The starting design is a helical minibinder of 83 residues, set against a C2 domain-containing protein from Obtectomera (the sequence shown may be one domain of it).

Starting binder: QPPLPTDDEISAAWREAKRISRALLALGSPAGQQLATEAITDFLENYLDSDDPNSAVGRARRRAAGQSDDDQDQQDNSQFQQQ

Target: MWAAVPSAGACDAVADEQEVPLGPGQMPPRNAHLPPLHAEINISIIMIKGQLELEVSHARRVYGVNGEVPDSYVKCYLRDGDKWLHKRKTRVIRRTTEPHFKQTLKYQANEALGRILVVMLWQRCGGFEHNLALGGAEICLDKLTLPQRTYGWYPLFPASSLAKDESPD

A model of the two together, with the target as the first chain:
Amino acid sequence: MWAAVPSAGACDAVADEQEVPLGPGQMPPRNAHLPPLHAEINISIIMIKGQLELEVSHARRVYGVNGEVPDSYVKCYLRDGDKWLHKRKTRVIRRTTEPHFKQTLKYQANEALGRILVVMLWQRCGGFEHNLALGGAEICLDKLTLPQRTYGWYPLFPASSLAKDESPD
Amino acid sequence: QPPLPTDDEISAAWREAKRISRALLALGSPAGQQLATEAITDFLENYLDSDDPNSAVGRARRRAAGQSDDDQDQQDNSQFQQQ
């Protein structure tokens, strides 16, 4: 009787709209219960002359963990399974909810192709405080239409979304 | 200067951070979600960013030496030098 038949089936098709439009190539969180954050980041990716160029343009709706207007920066990593490779970062943009990084990060094609690009927005904290991850996006570079430029807004998800590991592997 | 973690240590720490984060998410509470995010954030800063002079430790070291707090204005060049 605990059919709990909350019979989920009936409503799914209609109301399952945690879906914020993902950016090109963005991997959804495997933990379907992780909602996106309000923050989004604007990124352009192109392959030119054997290099992947990642333009980190700007972000919007960026708030600190206590709702304050933060100092922020972006770190990008390449990931291959459990291996973390080739990190890059932007400069810190002070005290804005719409930071304009306007920085292009470059990778050699052989470093980037076949890997996951992790883009993480960070709050820079002062003094002895650790910096805080405000949210991130994972981009499967193989799903892009390189060498053509892709451009879009990427909704950010909590850093815990990186622990989504219920893939069969 | 302190030794950087090896690739194997990073991978092991990453697997542990994932395990902890997933366990905390399974609690199904807002506090669990926050702690799960913190587990991942701690991994990123303690293992992947441990060599960053702009970390909390690096900033404190520079302040104790009387150096400027303008380190946050570091030039674009550092981004192109890293591998």
């Amino acid at each position: 009787m605990w059919a709990a038949v909350p019979s989920a089936g009936a409503c799914d098709a209609v109301a399952d709209e945690q879906e914020v439009p993902l950016g090109p190539g963005q991997m959804p969180p495997r933990n379907a219960h992780l909602p996106p954050l309000h923050a989004e980041i604007n990124i352009s990716i192109i392959m030119i002359k054997g290099q992947l160029e990642l333009e980190v343009s700007h972000a919007r709706r960026v708030y600190g963990v206590n709702g304050e207007v933060p100092d922020s920066y972006v770190k990008c990593y390449l990931r291959d399974g459990d291996k973390w490779l080739h990190k890059r970062k932007t400069r810190v943009i002070r005290r804005t909810t719409e930071p304009h990084f306007k920085q292009t990060l470059k990778y050699q094609a052989n470093e980037a192709l076949g890997r996951i690009l992790v883009v993480m927005l960070w709050q820079r904290c002062g003094g002895f405080e650790h910096n805080l991850a405000l949210g991130g996006a994972e981009i499967c570079l193989d799903k892009l239409t390189l060498p053509q430029r892709t451009y879009g807004w990427y909704p950010l998800f909590p850093a815990s979304s990186l622990a989504k590991d219920e893939s069969p592997d | 200067q302190p030794p950087l973690p090896t690739d194997d240590e990073i991978s092991a720490a990453w697997r542990e951070a994932k395990r902890i984060s997933r366990a905390l998410l399974a609690l199904g509470s807002p506090a669990g979600q926050q702690l799960a995010t913190e587990a991942i954030t701690d991994f990123l800063e303690n293992y992947l960013d441990s060599d960053d002079p702009n970390s909390a430790v690096g900033r404190a070291r520079r302040r104790a030496a009387g150096q400027s707090d303008d380190d946050q204005d570091q030039q674009d060049n550092s981004q192109f030098q890293q591998q």

The binder's first helix lays W14 against target D82, W84 and L162, while its R15 and K18 form salt bridges with D82. The second helix crosses the target's strands, with L44 resting on target W84 and W122. Further along, binder D49, D51 and D52 meet a basic patch made of target K75, K87 and K89. All structures and effects described here come from a computer's prediction and assessment of the interface, not from measurement.

## Round 1: T41I/D52A

What happens with T41I/D52A, when binder T41 lies against target W122, L132 and A133, and binder D52 pairs with K75 and K89?

The variant is predicted to bind far worse, so the start remains the incumbent, the best design so far. It cannot be placed reliably on the target. Losing the salt bridges is a plausible cause, but this round cannot separate the replacements.

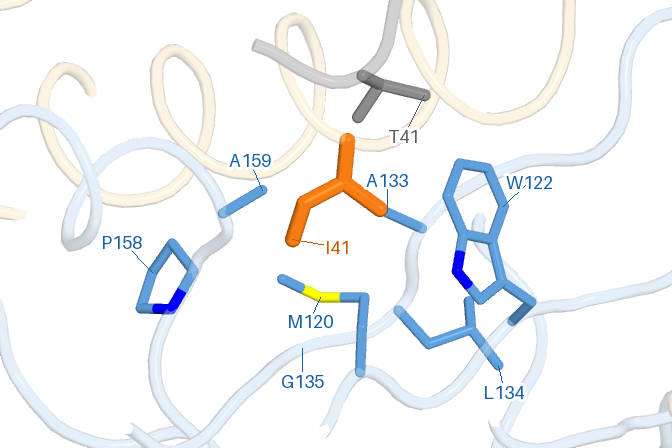
T41I laid onto the earlier pose near target W122 and A133, with the old side chain gray, the new one orange and target residues blue. The close-ups each come from a single predicted structure, whose polar contacts are dashed; some don't hold up in repeat predictions, and the text doesn't count them.

## Round 2: N54D/S55T

How does N54D/S55T fare in the binder's loop, where N54 only grazes target K89 and N131, and S55 has no lasting contact?

It is predicted to bind better and becomes the incumbent. D54 forms salt bridges with target K89 and R124, and its backbone hydrogen-bonds to N131, while T55 just brushes Y73 and N131. The new polar links at 54 probably help, though neither replacement is tested alone.

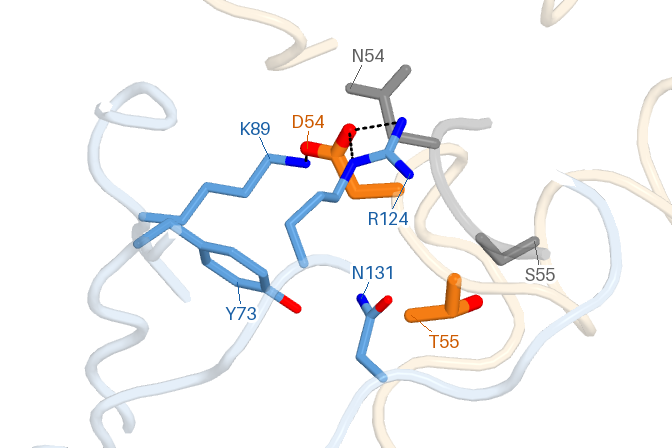
N54D/S55T with target Y73, K89, R124 and N131.

## Round 3: T37Y/D54S

What about T37Y/D54S, which changes both that aspartate and a second-helix threonine lightly touching target P158, A159 and S160?

Predicted binding is far worse, and the pair is dropped. No dependable pose emerges. Tyrosine may be too bulky here, or serine may fail to hold target K89 and R124.

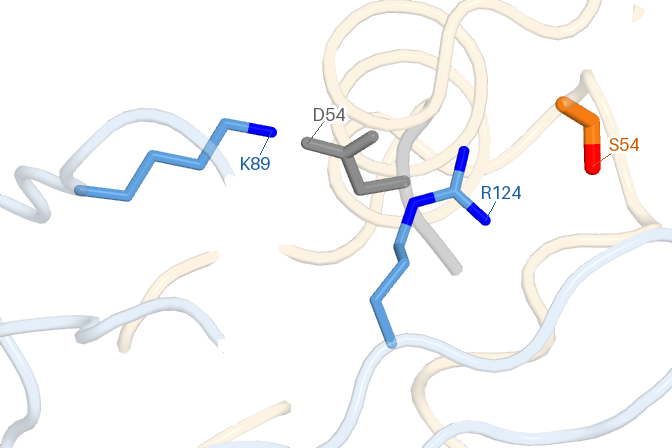
D54S laid onto the earlier pose, with target K89 and R124.

## Round 4: F80Y

Does F80Y matter, given that F80, in the binder's fifth helix, has no consistent contact with the target?

The variant is predicted to bind about as well as the incumbent, which stays. Tyrosine does not engage the target either, so its hydroxyl presumably finds no partner there.

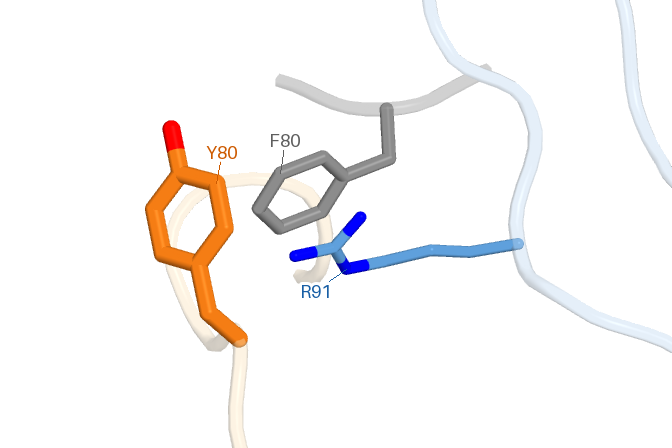
F80Y and target R91, with the old binder laid onto the new pose.

## Round 5: E45H

Binder E45, in the second helix, leans on target H130 and hydrogen-bonds to it and to the N131 backbone. What does E45H do?

This design is predicted to bind worse, so glutamate stays. Histidine keeps the backbone bond and touches target W122 and H130, but loses the hydrogen bond to H130. Packing also lapses between binder D49 and target Y77, and between binder D54 and target R124. The flexible carboxylate seems to suit this polar site better than a ring.

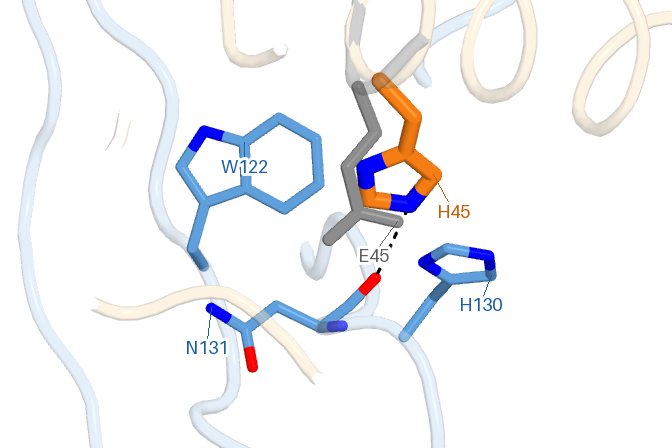
E45H beside target W122, H130 and N131.

## Round 6: Q82Y

What comes of Q82Y, near the binder's end, where the glutamine holds no part of the target?

Predicted binding is essentially unchanged, and the replacement is not kept. The tyrosine also stays free of the target, which likely explains the lack of effect.

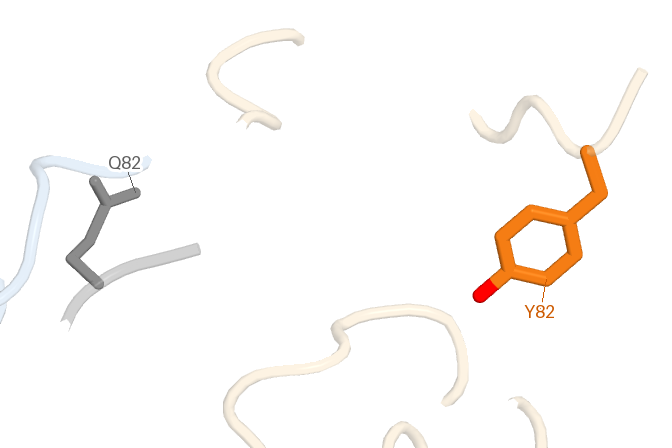
Q82Y, with the old binder laid onto the new pose and no target residue near enough to draw.

## Round 7: Q81I

And Q81I, which replaces the similarly unengaged glutamine next door?

It is predicted to bind much like the incumbent and is left behind. I81 finds no lasting partner. Elsewhere, binder S11 settles against target D82 and binder T41 against W122, without evident benefit.

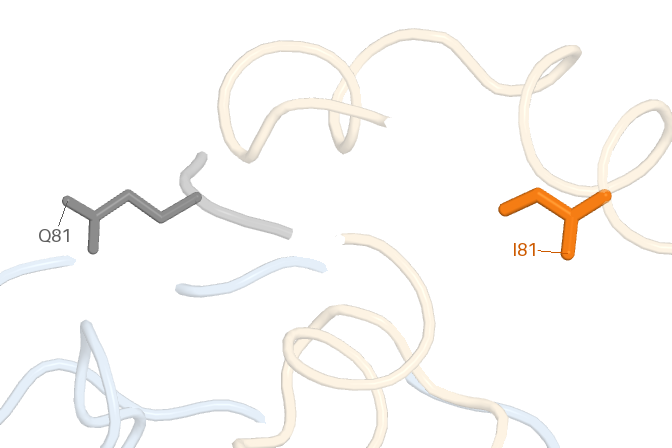
Q81I, with the old binder overlaid on the new pose and no target residue within drawing range.

## Round 8: D54T

What follows from D54T, given the salt bridges from binder D54 to target K89 and R124?

The design is predicted to bind about equally well, and the incumbent retains D54. Threonine rests on target Y73, hydrogen-bonds to K89, and uses its backbone to bond with R124 and N131. These contacts apparently compensate, suggesting that position 54 needs polar links more than charge itself.

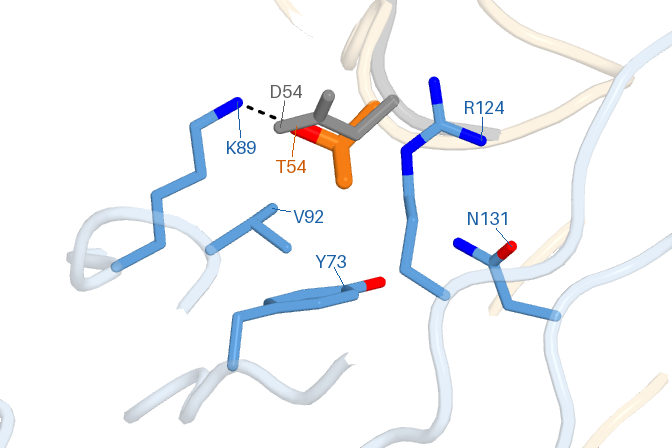
D54T among target Y73, K89, R124 and N131.

## Round 9: V57Q

Binder V57, in the third helix, only skims target H130. Does V57Q make a difference?

There is little change in predicted binding, so valine stays. Glutamine makes no persistent contact, and the one it gives up was probably too slight to matter.

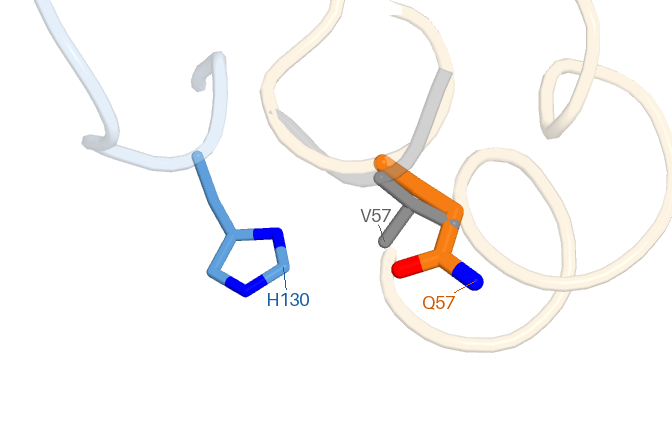
V57Q near target H130.

## Round 10: D52A/D54A

How does the binder respond to D52A/D54A, at loop aspartates that between them pair with target K75, K89 and R124?

It is predicted to bind far worse, and both aspartates are retained. Neither alanine holds the target, and the pose shifts. Binder E45 loses its bond to the N131 backbone, while binder D49 loses its bond to Y77 and its packing against K75. The loop probably anchors the neighbouring helix as well as itself.

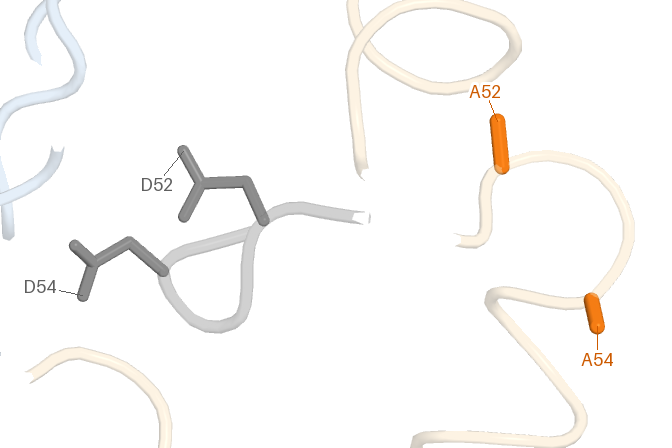
D52A/D54A, with the old binder laid onto the new pose and no target residue close enough to show.

## Round 11: W14M/Q74E

What is the effect of W14M/Q74E, when binder W14 sits against target D82, W84 and L162, and Q74, in the fourth helix, has no regular partner?

The pair is predicted to bind much worse and is discarded. No trustworthy arrangement is found. Loss of the broad tryptophan ring is the likelier cause, although Q74E cannot be ruled out.

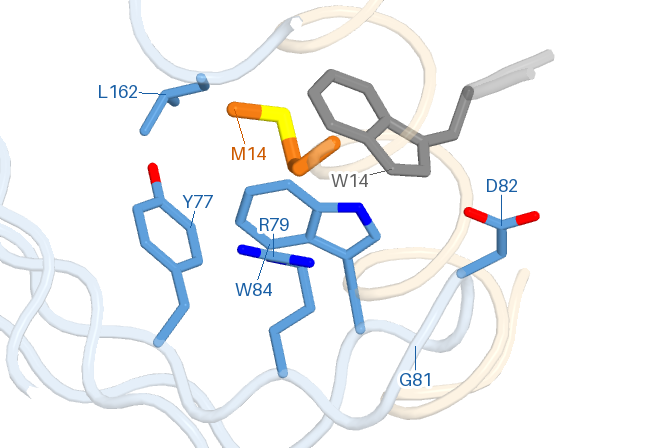
W14M laid onto the earlier pose, near target D82, W84 and L162.

## Round 12: D52S

What does D52S do alone, replacing the binder carboxylate that bridges target K75 and K89?

Far worse binding is predicted, and the incumbent stands. Serine makes no stable contact and the binder shifts, with its E45 losing contacts to target H130 and N131, and its D49 losing the bond to Y77. This single replacement suggests that the charge at 52 holds the region in register, and its loss could be enough to explain rounds 1 and 10.

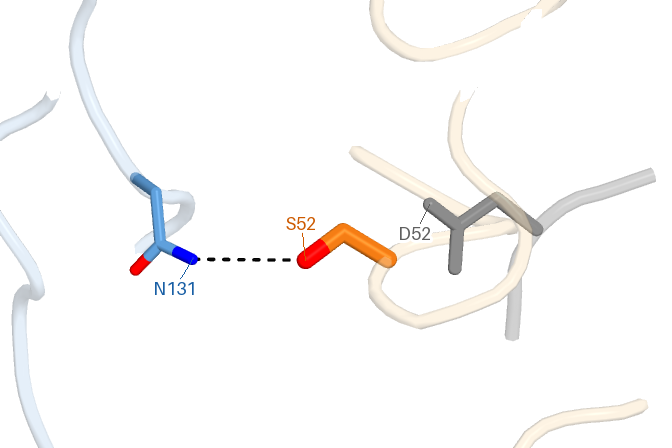
D52S and target N131, with the old binder laid onto the new pose.

## Round 13: K18R/D52Q

Binder K18 pairs with target D82 and E166 and touches A163, while D52 bridges the target lysines. Where does K18R/D52Q lead?

This variant is predicted to bind far worse and is set aside. Its placement is too uncertain to assign contacts. Since arginine preserves a charge and glutamine removes one, D52Q is the stronger suspect, but K18R is not tested separately.

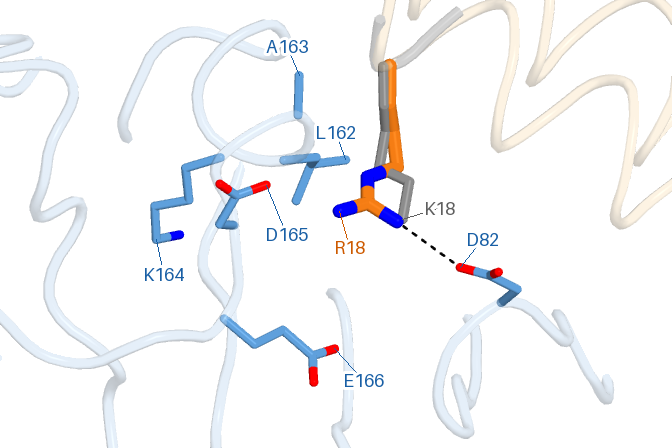
K18R with target D82, A163 and E166.

## Round 14: T37D

What happens with T37D, where the binder's threonine only just reaches target P158, A159 and S160?

The design is predicted to bind better and takes over as incumbent. Aspartate hydrogen-bonds to the side chain and backbone of target S160. Binder Q33 also gains a bond to S160, and binder T41 trades contact with A133 for W122. A small carboxylate probably suits the donors at this end of a target helix, in a way the tyrosine of round 3 may not.

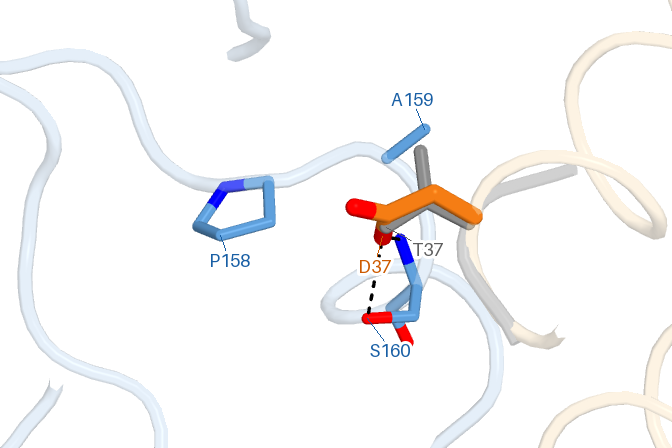
T37D beside target P158, A159 and S160.

## Round 15: L44F

How does L44F turn out, with the binder's leucine nestled against target W84, M120 and W122?

Phenylalanine is predicted to bind better and is carried forward. It keeps those neighbours and reaches target Y77 and L162 too. Binder L48 gains packing against K87, although S11 loses packing against D82, and E45 loses its W122 contact and its hydrogen bond to H130. The larger ring likely fills this aromatic-rich hollow well enough to outweigh those losses.

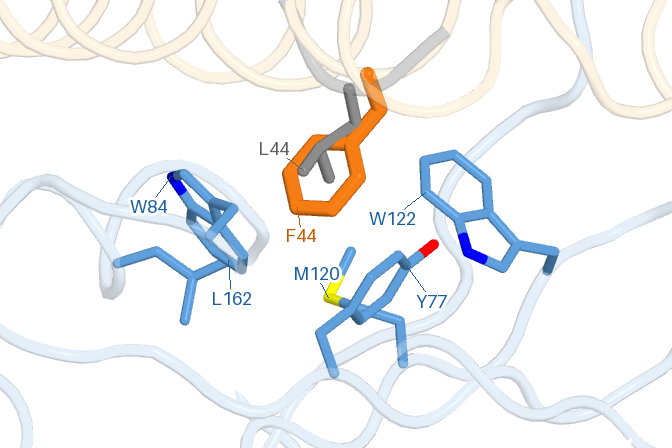
L44F among target Y77, W84, M120, W122 and L162.

## The resulting design

Which variant ranks highest, and what does this target want from a binder?

The best carries T37D/L44F/N54D/S55T and is predicted to bind far better than the start, with a confidently modelled interface.

Its sequence: QPPLPTDDEISAAWREAKRISRALLALGSPAGQQLADEAITDFFENYLDSDDPDTAVGRARRRAAGQSDDDQDQQDNSQFQQQ

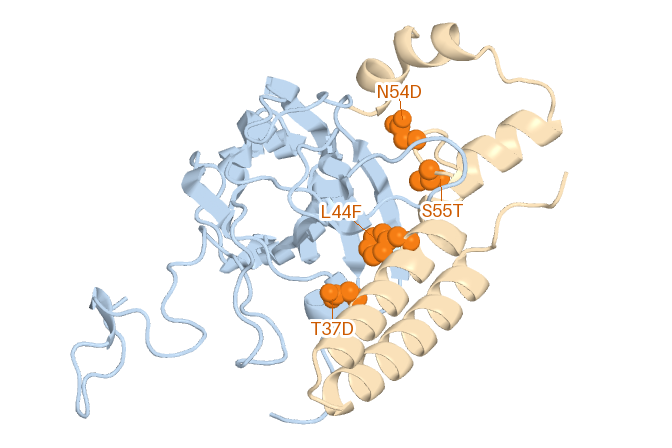
The whole final complex, with the target pale blue, the binder pale orange and side chains that differ from the start as orange spheres.

The predictions favor an aromatic centre with polar anchors around it. Phenylalanine suits binder position 44, against target W84 and W122, and tryptophan is probably worth keeping at 14. The target's basic patch calls for aspartate at binder position 52, supported at 54 by a residue that links to K89 and R124, either aspartate or threonine. Aspartate at 37 engages target S160, and glutamate is preferred to histidine at 45. Binder R15, K18, D49 and D51 also form modelled salt bridges, though none is tested alone.

Above all, the predictions argue against neutralizing position 52. Less certainly, because the evidence comes from paired replacements, they discourage a bulky ring at 37 or a smaller side chain at 14. The replacements tried at 57 and at 80 to 82 leave predicted binding about where it was.